# A nanobody against a DksA/TraR zinc finger protein

The target is a DksA/TraR C4-type zinc finger domain-containing protein from a Gammaproteobacteria bacterium: MEKLSNQQLAAIRKRLLQLEKNLSQQMEINRDAASIVALDQTSVGRVSRMGAIQQQSIALSTRRKTCLRLKRVQDALRALADNGYGFCEQCNELIAFERLLARPEANLCISCQNHADTKT

The starting binder is a nanobody (VHH): QVQLVESGGGLVQAGGSLRLSCAASRRTLNYYLVAWFRQAPGKEREFVAKINRAGSSPTYGDSVKGRFTISRDKGKNTVYLQMDSLKPEDTAVYYCAAIRGGRSLTSAEAYAYWGQGTQVTVSS

Predicted starting complex, target first:
Amino acid sequence: MEKLSNQQLAAIRKRLLQLEKNLSQQMEINRDAASIVALDQTSVGRVSRMGAIQQQSIALSTRRKTCLRLKRVQDALRALADNGYGFCEQCNELIAFERLLARPEANLCISCQNHADTKT
Amino acid sequence: QVQLVESGGGLVQAGGSLRLSCAASRRTLNYYLVAWFRQAPGKEREFVAKINRAGSSPTYGDSVKGRFTISRDKGKNTVYLQMDSLKPEDTAVYYCAAIRGGRSLTSAEAYAYWGQGTQVTVSS
């Protein structure tokens, strides 16, 4: 079974650290947008309020997705530190380097990920 | 390197139960596929059970299927072997083994890390 080189792991770690920083910043920005905002109901009232509720709903959904990705990034960084990174959680095969380069927080190989997605 | 420590072995009467634990010192076991093997006197090591990194999809040797349950608790960094309906032929030294990944994971030669073993003795 092939394993990731030290150079490959270093590149992935650098990407994971940058992702963690970026996602943390997105959580800050999204928190402000996801807050309930009282709107002035005396002008364009019902239409403006409906738009604000829709925007808040989108922001909350985006925040949940960002939070989940941040958790996976943090899990991947812990796995790197423990010399356990790069293996599929389901089938235990090494995840292809090209997949890890594109999505370094991935914890399933493409085959197992496709299987999990079809069961949603 | 990961170091494995088994516990929970002992003497039990036939029909009884024991739970073995496998923990890692110095490193988390959570990133490893874990298996249990056993070795009775004068016999080769026999595959007992394995569990993937996710803690799902357990596999059992034919002689223990339906009686033994492998599980993992990622929060406690521990893998368990629940042994029910024990028989005298289950008497052996039980070993925890680990590897990060690979094929043919019911063969002892596939595993890189081993514990010292814990004795299980089942009396008639």
């Amino acid at each position: 079974m092939e394993k990731l080189s030290n150079q490959q792991l270093a590149a992935i770690r650098k990407r994971l650290l940058q992702l963690e920083k970026n996602l943390s910043q997105q959580m800050e920005i999204n928190r402000d947008a996801a807050s309930i905002v009282a709107l002035d109901q005396t002008s364009v009232g019902r239409v403006s309020r409906m738009g604000a509720i829709q925007q808040q709903s989108i922001a909350l959904s985006t925040r949940r997705k960002t939070c989940l990705r941040l958790k996976r990034v943090q899990d991947a960084l812990r796995a790197l530190a423990d010399n356990g990174y790069g293996f599929c959680e389901q089938c235990n095969e090494l995840i292809a380097f090209e997949r890890l380069l594109a999505r370094p927080e991935a914890n399933l190989c493409i085959s197992c990920q496709n299987h999990a997605d079809t069961k949603t | 390197q990961v170091q494995l420590v088994e516990s929970g072995g002992g003497l039990v009467q036939a029909g009884g139960s024991l739970r073995l634990s496998c923990a890692a010192s110095r490193r988390t076991l959570n990133y490893y596929l874990v298996a249990w093997f056993r070795q009775a006197p004068g016999k080769e090591r026999e595959f007992v059970a394995k569990i993937n990194r996710a803690g799902s999809s357990p596999t059992y040797g034919d002689s223990v299927k339906g009686r033994f349950t492998i599980s993992r608790d990622k929060g406690k960094n521990t893998v368990y072997l629940q042994m029910d309906s024990l028989k005298p032929e289950d008497t052996a030294v039980y070993y925890c083994a680990a590897i990060r990944g690979g094929r043919s994971l019911t063969s002892a030669e596939a595993y890189a890390y081993w514990g010292q073993g814990t004795q299980v003795t089942v009396s008639s």

The site centers on the target's loop residues Asn83, Gly84 and Phe87 through Glu93, along with Met1 and the helical Arg78, Ala79, Asp82 and Cys112. Numbering is sequential along each chain, not by an antibody scheme. All structures and binding changes here are computed, with nothing measured at the bench.

Each candidate is compared with the template, the best design so far. Mutations are always in the binder.

## CDR1 and CDR3 beside Asp82, Asn92 and Glu93

Thr28Tyr/Leu33His ranks worse than the starting design. In the template, these CDR1 residues rest against the target, Thr28 on Asp82 and Leu33 on Asn92. The rings may fit poorly there, but the modelled complex is too uncertain to show it.

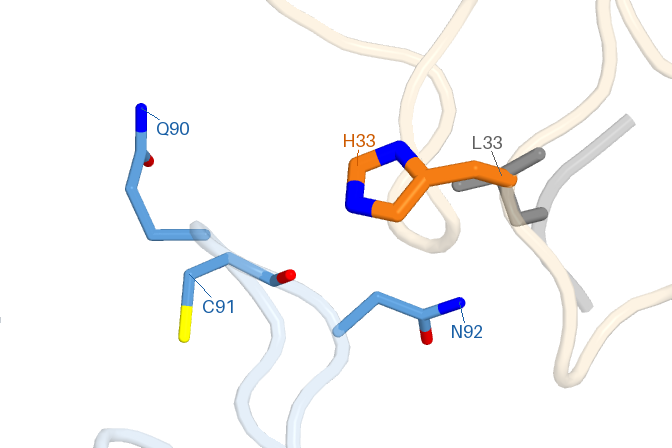
Leu33His near target Gln90, Cys91 and Asn92, with the old side chain in gray, the new one in orange and target residues in blue. Throughout, dashed lines are the polar contacts of just the one model drawn; the text goes by what most predictions agree on, which may be fewer bonds.

Arg27Gly/Arg103Tyr comes out behind in the prediction. Arg27 in CDR1 only grazes target Ala81, Asp82 and Asn83, and Arg103 in CDR3 brushes Glu93. Removing positive charge near acidic residues could be the cost, though no reliable pose emerges to confirm it.

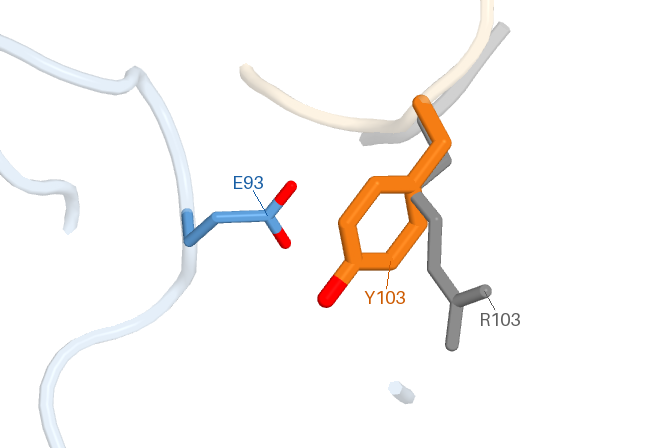
Arg103Tyr beside target Glu93.

For Arg27Phe/Leu33Phe, the predicted effect is negative. Aromatic rings replace the charge near target Asp82 and the leucine against Asn92. The binder cannot be placed with confidence, and neither mutation can be singled out.

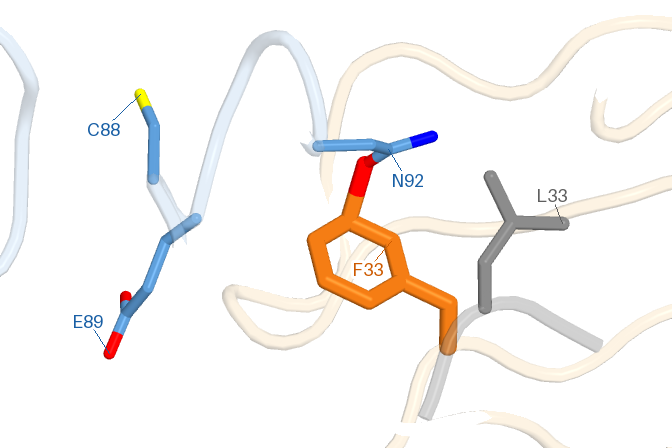
Leu33Phe with target Cys88, Glu89 and Asn92.

## CDR2 at Glu89 and Gln90, and the neighboring loops

Ser57Arg/Arg103Lys ranks better and becomes the template. Ser57 in CDR2 hydrogen-bonds to target Gln90; arginine keeps that bond and also lays its long side chain against the glutamine. Lys103 stays positive and settles against Glu93, which Arg103 hardly reaches. Either closer fit could account for the gain.

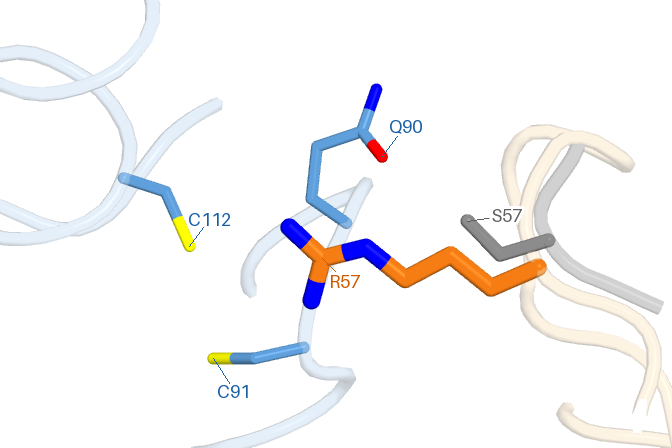
Ser57Arg with target Gln90, Cys91 and Cys112.

Tyr31Ser/Arg53Lys falls far behind in the prediction. The template's Tyr31, in CDR1, covers target Ala79, Asp82 and Gly84. Arg53, in CDR2, forms a salt bridge with Glu89, bonds to the Gly84 backbone and contacts Phe87 and Asn92. Lysine preserves the charge while serine gives up the ring, but the candidate has no dependable pose to inspect.

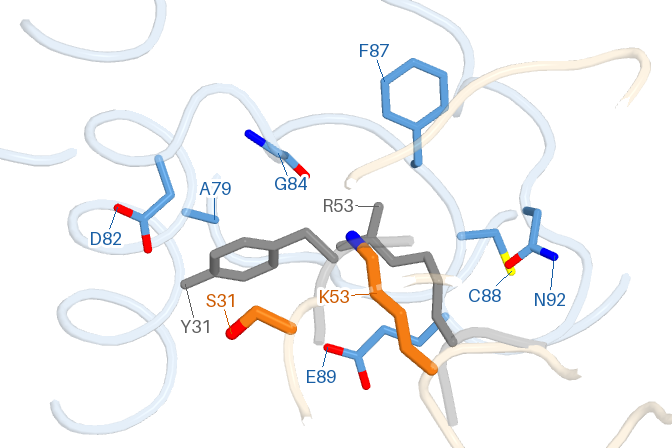
Tyr31Ser/Arg53Lys with target Ala79, Asp82, Gly84, Phe87, Glu89 and Asn92.

Ser56Thr/Tyr111Phe is predicted to strengthen binding, and both mutations join the template. Thr56 in CDR2 retains serine's hydroxyl and its hydrogen bond to target Gln90. Position 111 in CDR3 makes no lasting target contact with either ring. The contacts leave this gain unexplained.

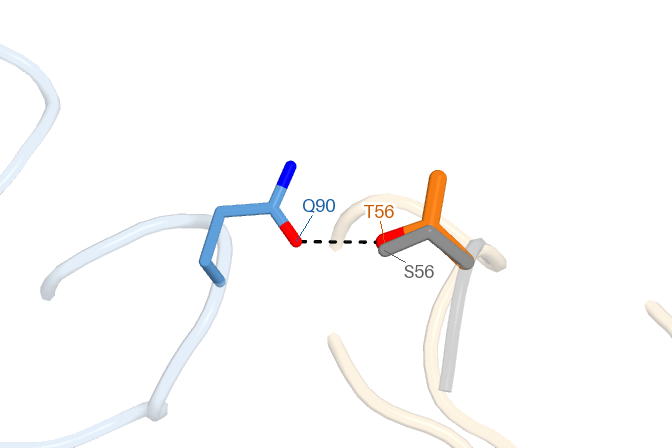
Ser56Thr beside target Gln90.

Tyr32Lys/Leu33Phe ranks far worse. In the template, Tyr32 lightly touches target Asn92 and Leu33 sits against it. Changing these neighbors may disturb the shape of CDR1, although the predicted placement is too doubtful to tell.

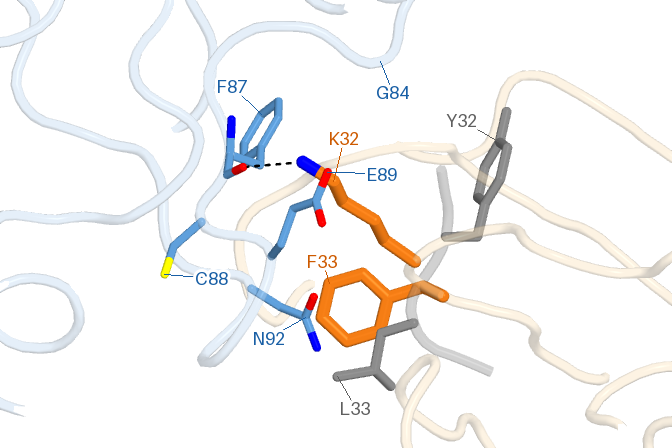
Tyr32Lys/Leu33Phe with target Gly84, Phe87, Cys88, Glu89 and Asn92.

Thr28His/Thr56Tyr has a strongly negative predicted effect. His28 sits closer to target Asp82 than threonine does, and Tyr56 keeps the bond to Gln90 while adding packing. However, binder Asn52 stops packing against Gln90, and Arg53 loses its Glu89 salt bridge and its backbone bond to Asn92. New hydrogen bonds, from Arg53 to the Phe87 backbone and from the binder's Gly102 backbone to Asn92, apparently do not compensate. The larger rings may shift CDR2 out of position.

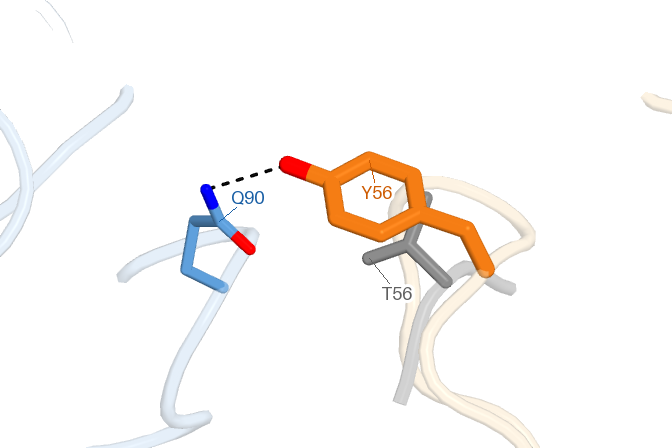
Thr56Tyr beside target Gln90.

Arg27Ile/Arg57Ile is predicted to weaken binding. Ile27 still skims target Asp82 but no longer Asn83. Ile57 cannot form arginine's hydrogen bond and scarcely reaches Gln90, and binder Asn52 loses its packing there too. Thr28 gains a bond to Asp82, but the looser hold on Gln90 plausibly outweighs it.

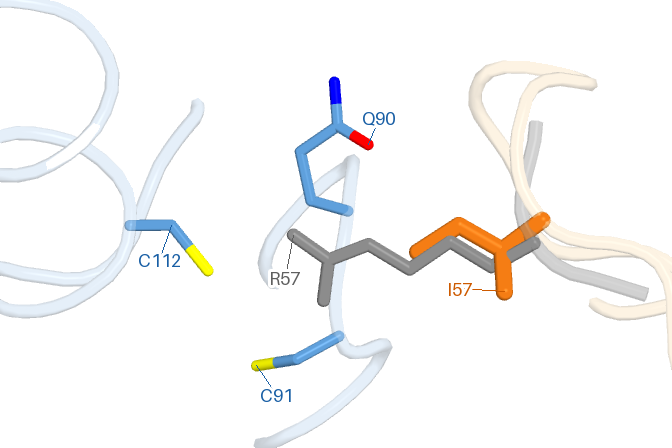
Arg57Ile with target Gln90, Cys91 and Cys112.

Asn52Leu/Arg57Ser comes out far behind in the prediction, with no trustworthy pose. The template's Asn52, in CDR2, bonds to both the backbone and side chain of target Gln90, which leucine's nonpolar side chain cannot do. Ser57 also undoes the earlier arginine mutation. Since serine supports a pose in the starting design, Asn52Leu is the stronger suspect, though it is not tested alone.

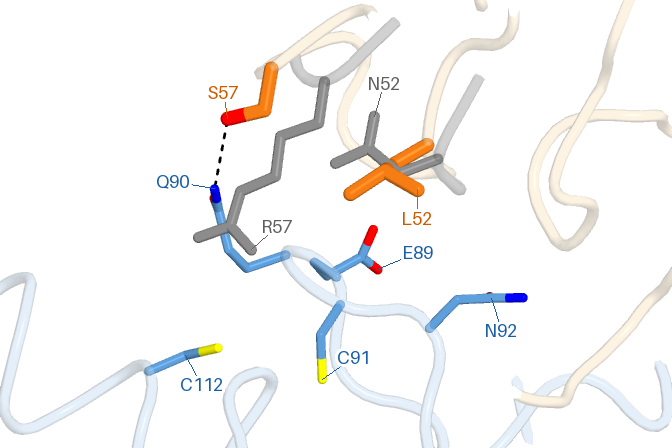
Asn52Leu/Arg57Ser with target Glu89, Gln90, Cys91, Asn92 and Cys112.

## CDR3 against Phe87 and Asn92

Gly102Asn ranks far worse. The backbone-to-backbone hydrogen bond from position 102 to target Asn92 survives, and the new side chain adds packing there, but binder Arg57 loses its bond to Gln90. Glycine may allow a close approach or a loop shape that a side chain disrupts.

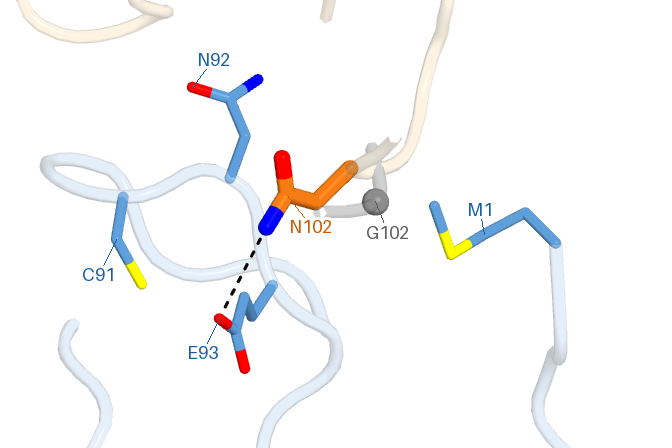
Gly102Asn with target Met1, Cys91, Asn92 and Glu93.

Arg100Leu comes out ahead in the prediction and enters the template. Arg100 bonds to the backbone of target Asn83 and lies against Asn83 and Phe87. Leucine gives up Asn83, stays on Phe87 and gains a hydrogen bond from its own backbone to Asn92. Binder Arg53 no longer packs against Phe87 or Asn92. A nonpolar side chain of this size seems to suit the Phe87 ring while seating CDR3 well.

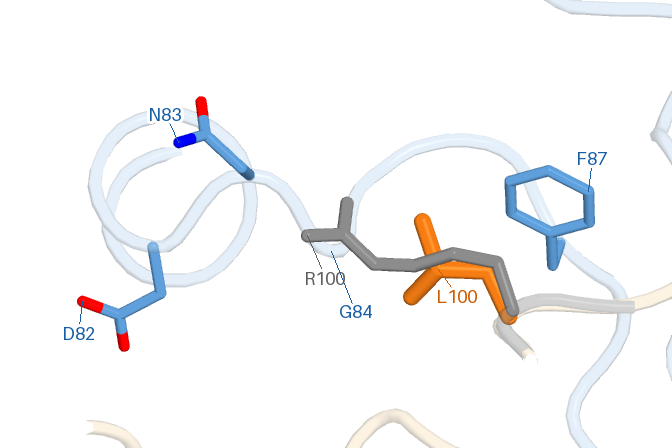
Arg100Leu with target Asp82, Asn83, Gly84 and Phe87.

The predicted effect of Leu100Asn is negative. Asparagine still meets target Phe87, as binder Arg53 now does again, but the backbone bond to Asn92 disappears. Binder Arg27 and Tyr31 also lose their hydrogen bonds to Asp82. Although close to leucine in size, the polar amide is probably a poorer partner for the ring.

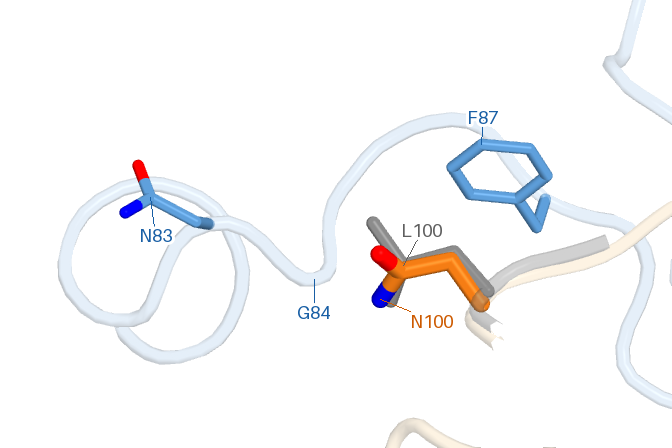
Leu100Asn with target Asn83, Gly84 and Phe87.

Leu100Val also ranks worse. Valine contacts target Phe87 but lacks the backbone bond to Asn92. Binder Arg53 regains packing on both, while hydrogen bonds are lost from Tyr31 to Asp82 and from Asn52 and Arg57 to Gln90. Being nonpolar appears insufficient: valine is shorter and branches nearer the backbone, which may alter how the binder sits.

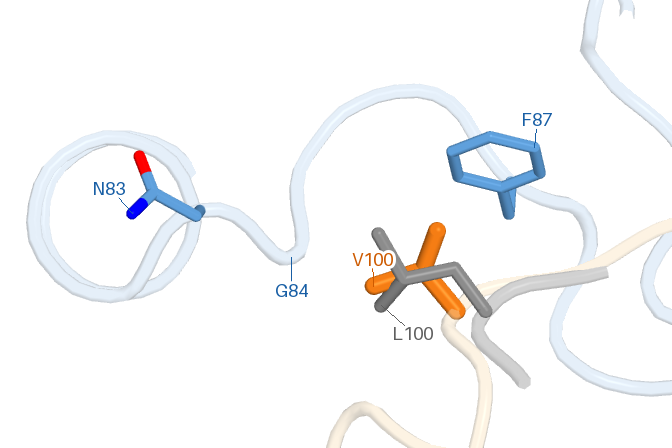
Leu100Val with target Asn83, Gly84 and Phe87.

## The binder's loops along Ala79 to Asn92

Arg53Lys leaves the prediction essentially unchanged, so the template keeps arginine. Lysine preserves the salt bridge and packing with target Glu89 and the backbone bond to Asn92. It bonds to the backbone of Phe87 instead of Gly84, and binder Arg27 loses its bond to the Asp82 backbone. Either long, positive side chain seems to serve. This points to Tyr31Ser as the main cost in Tyr31Ser/Arg53Lys, although that pair has an earlier template.

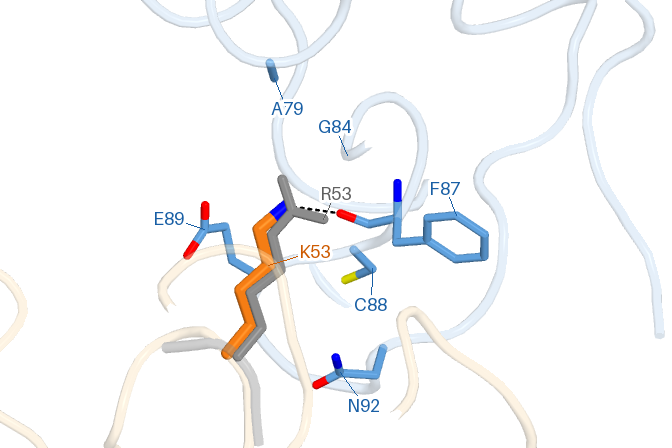
Arg53Lys with target Ala79, Gly84, Phe87, Glu89 and Asn92.

Leu33Phe/Gly102Val is predicted to weaken binding sharply. Phe33 rests on target Asn92 as leucine does, and Val102 keeps the backbone bond there while adding packing. Yet binder Leu100 loses its backbone bond to Asn92, and Arg57 its bond to Gln90. The latter loss echoes Gly102Asn and suggests crowding, though Phe33 may contribute.

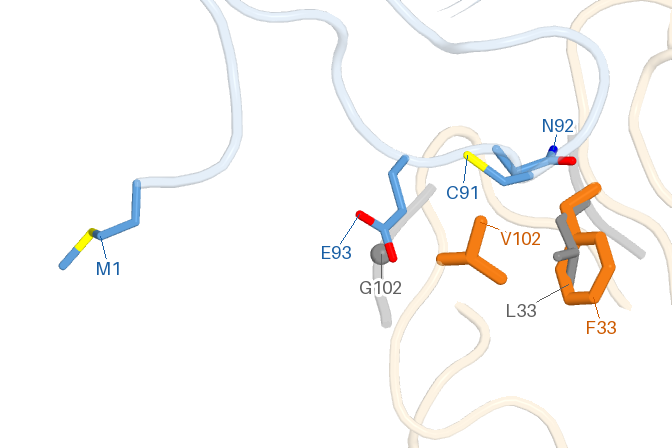
Leu33Phe/Gly102Val with target Met1, Cys91, Asn92 and Glu93.

Tyr31Asn ranks far worse. Tyrosine spans target Ala79, Asp82 and Gly84 and hydrogen-bonds to Asp82, whereas asparagine reaches only Gly84. As the serine candidate also suggests, a small polar residue seems unable to replace the ring against the helix.

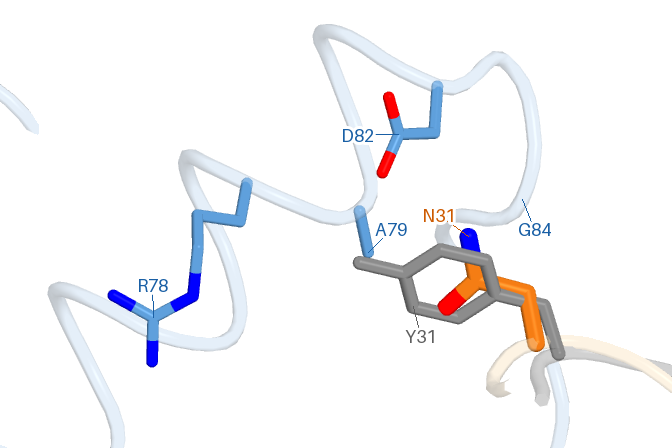
Tyr31Asn with target Arg78, Ala79, Asp82 and Gly84.

## The complete interface

The best design carries Ser56Thr/Ser57Arg/Arg100Leu/Arg103Lys/Tyr111Phe. It ranks far better than the start, with moderate confidence in its predicted interface.

Its sequence is: QVQLVESGGGLVQAGGSLRLSCAASRRTLNYYLVAWFRQAPGKEREFVAKINRAGTRPTYGDSVKGRFTISRDKGKNTVYLQMDSLKPEDTAVYYCAAILGGKSLTSAEAFAYWGQGTQVTVSS

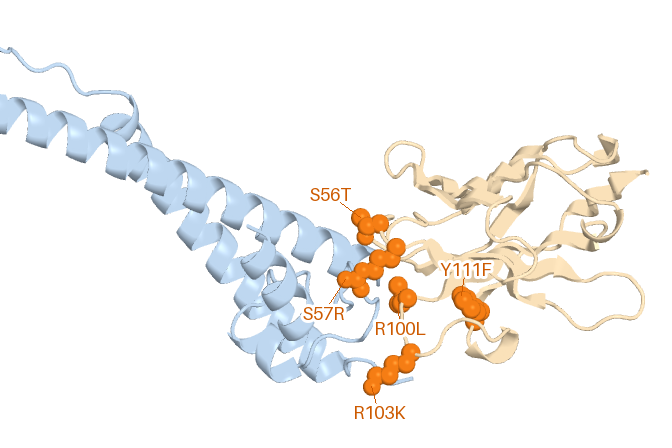
The whole final complex, with the target in pale blue, the binder in pale orange and side chains that differ from the start as orange spheres.

## What the target wants from a binder

The predictions favor polar partners for target Gln90, supplied by binder Asn52, Thr56 and Arg57. Target Glu89 is matched by arginine or lysine at binder position 53, supported by a salt bridge from framework Lys74 and a backbone bond from Ala54. Binder Lys103 supplies positive charge beside target Glu93, though its benefit is seen only together with Arg57.

Single mutations give the clearest predicted preferences: Tyr31 across target Ala79, Asp82 and Gly84, leucine at binder position 100 against Phe87, and glycine at 102 alongside Asn92. On that evidence, avoid a small residue at 31, a polar or shorter one at 100, and a side chain at 102.

With less certainty, since they come only from paired mutations, the predictions also disfavor rings at binder positions 28, 33 and 56, nonpolar residues at 52 and 57, and loss of Arg27 or Tyr32. Added local packing is a poor guide here, as it often comes with lost hydrogen bonds or a lost salt bridge along the target's Glu89 to Asn92 loop.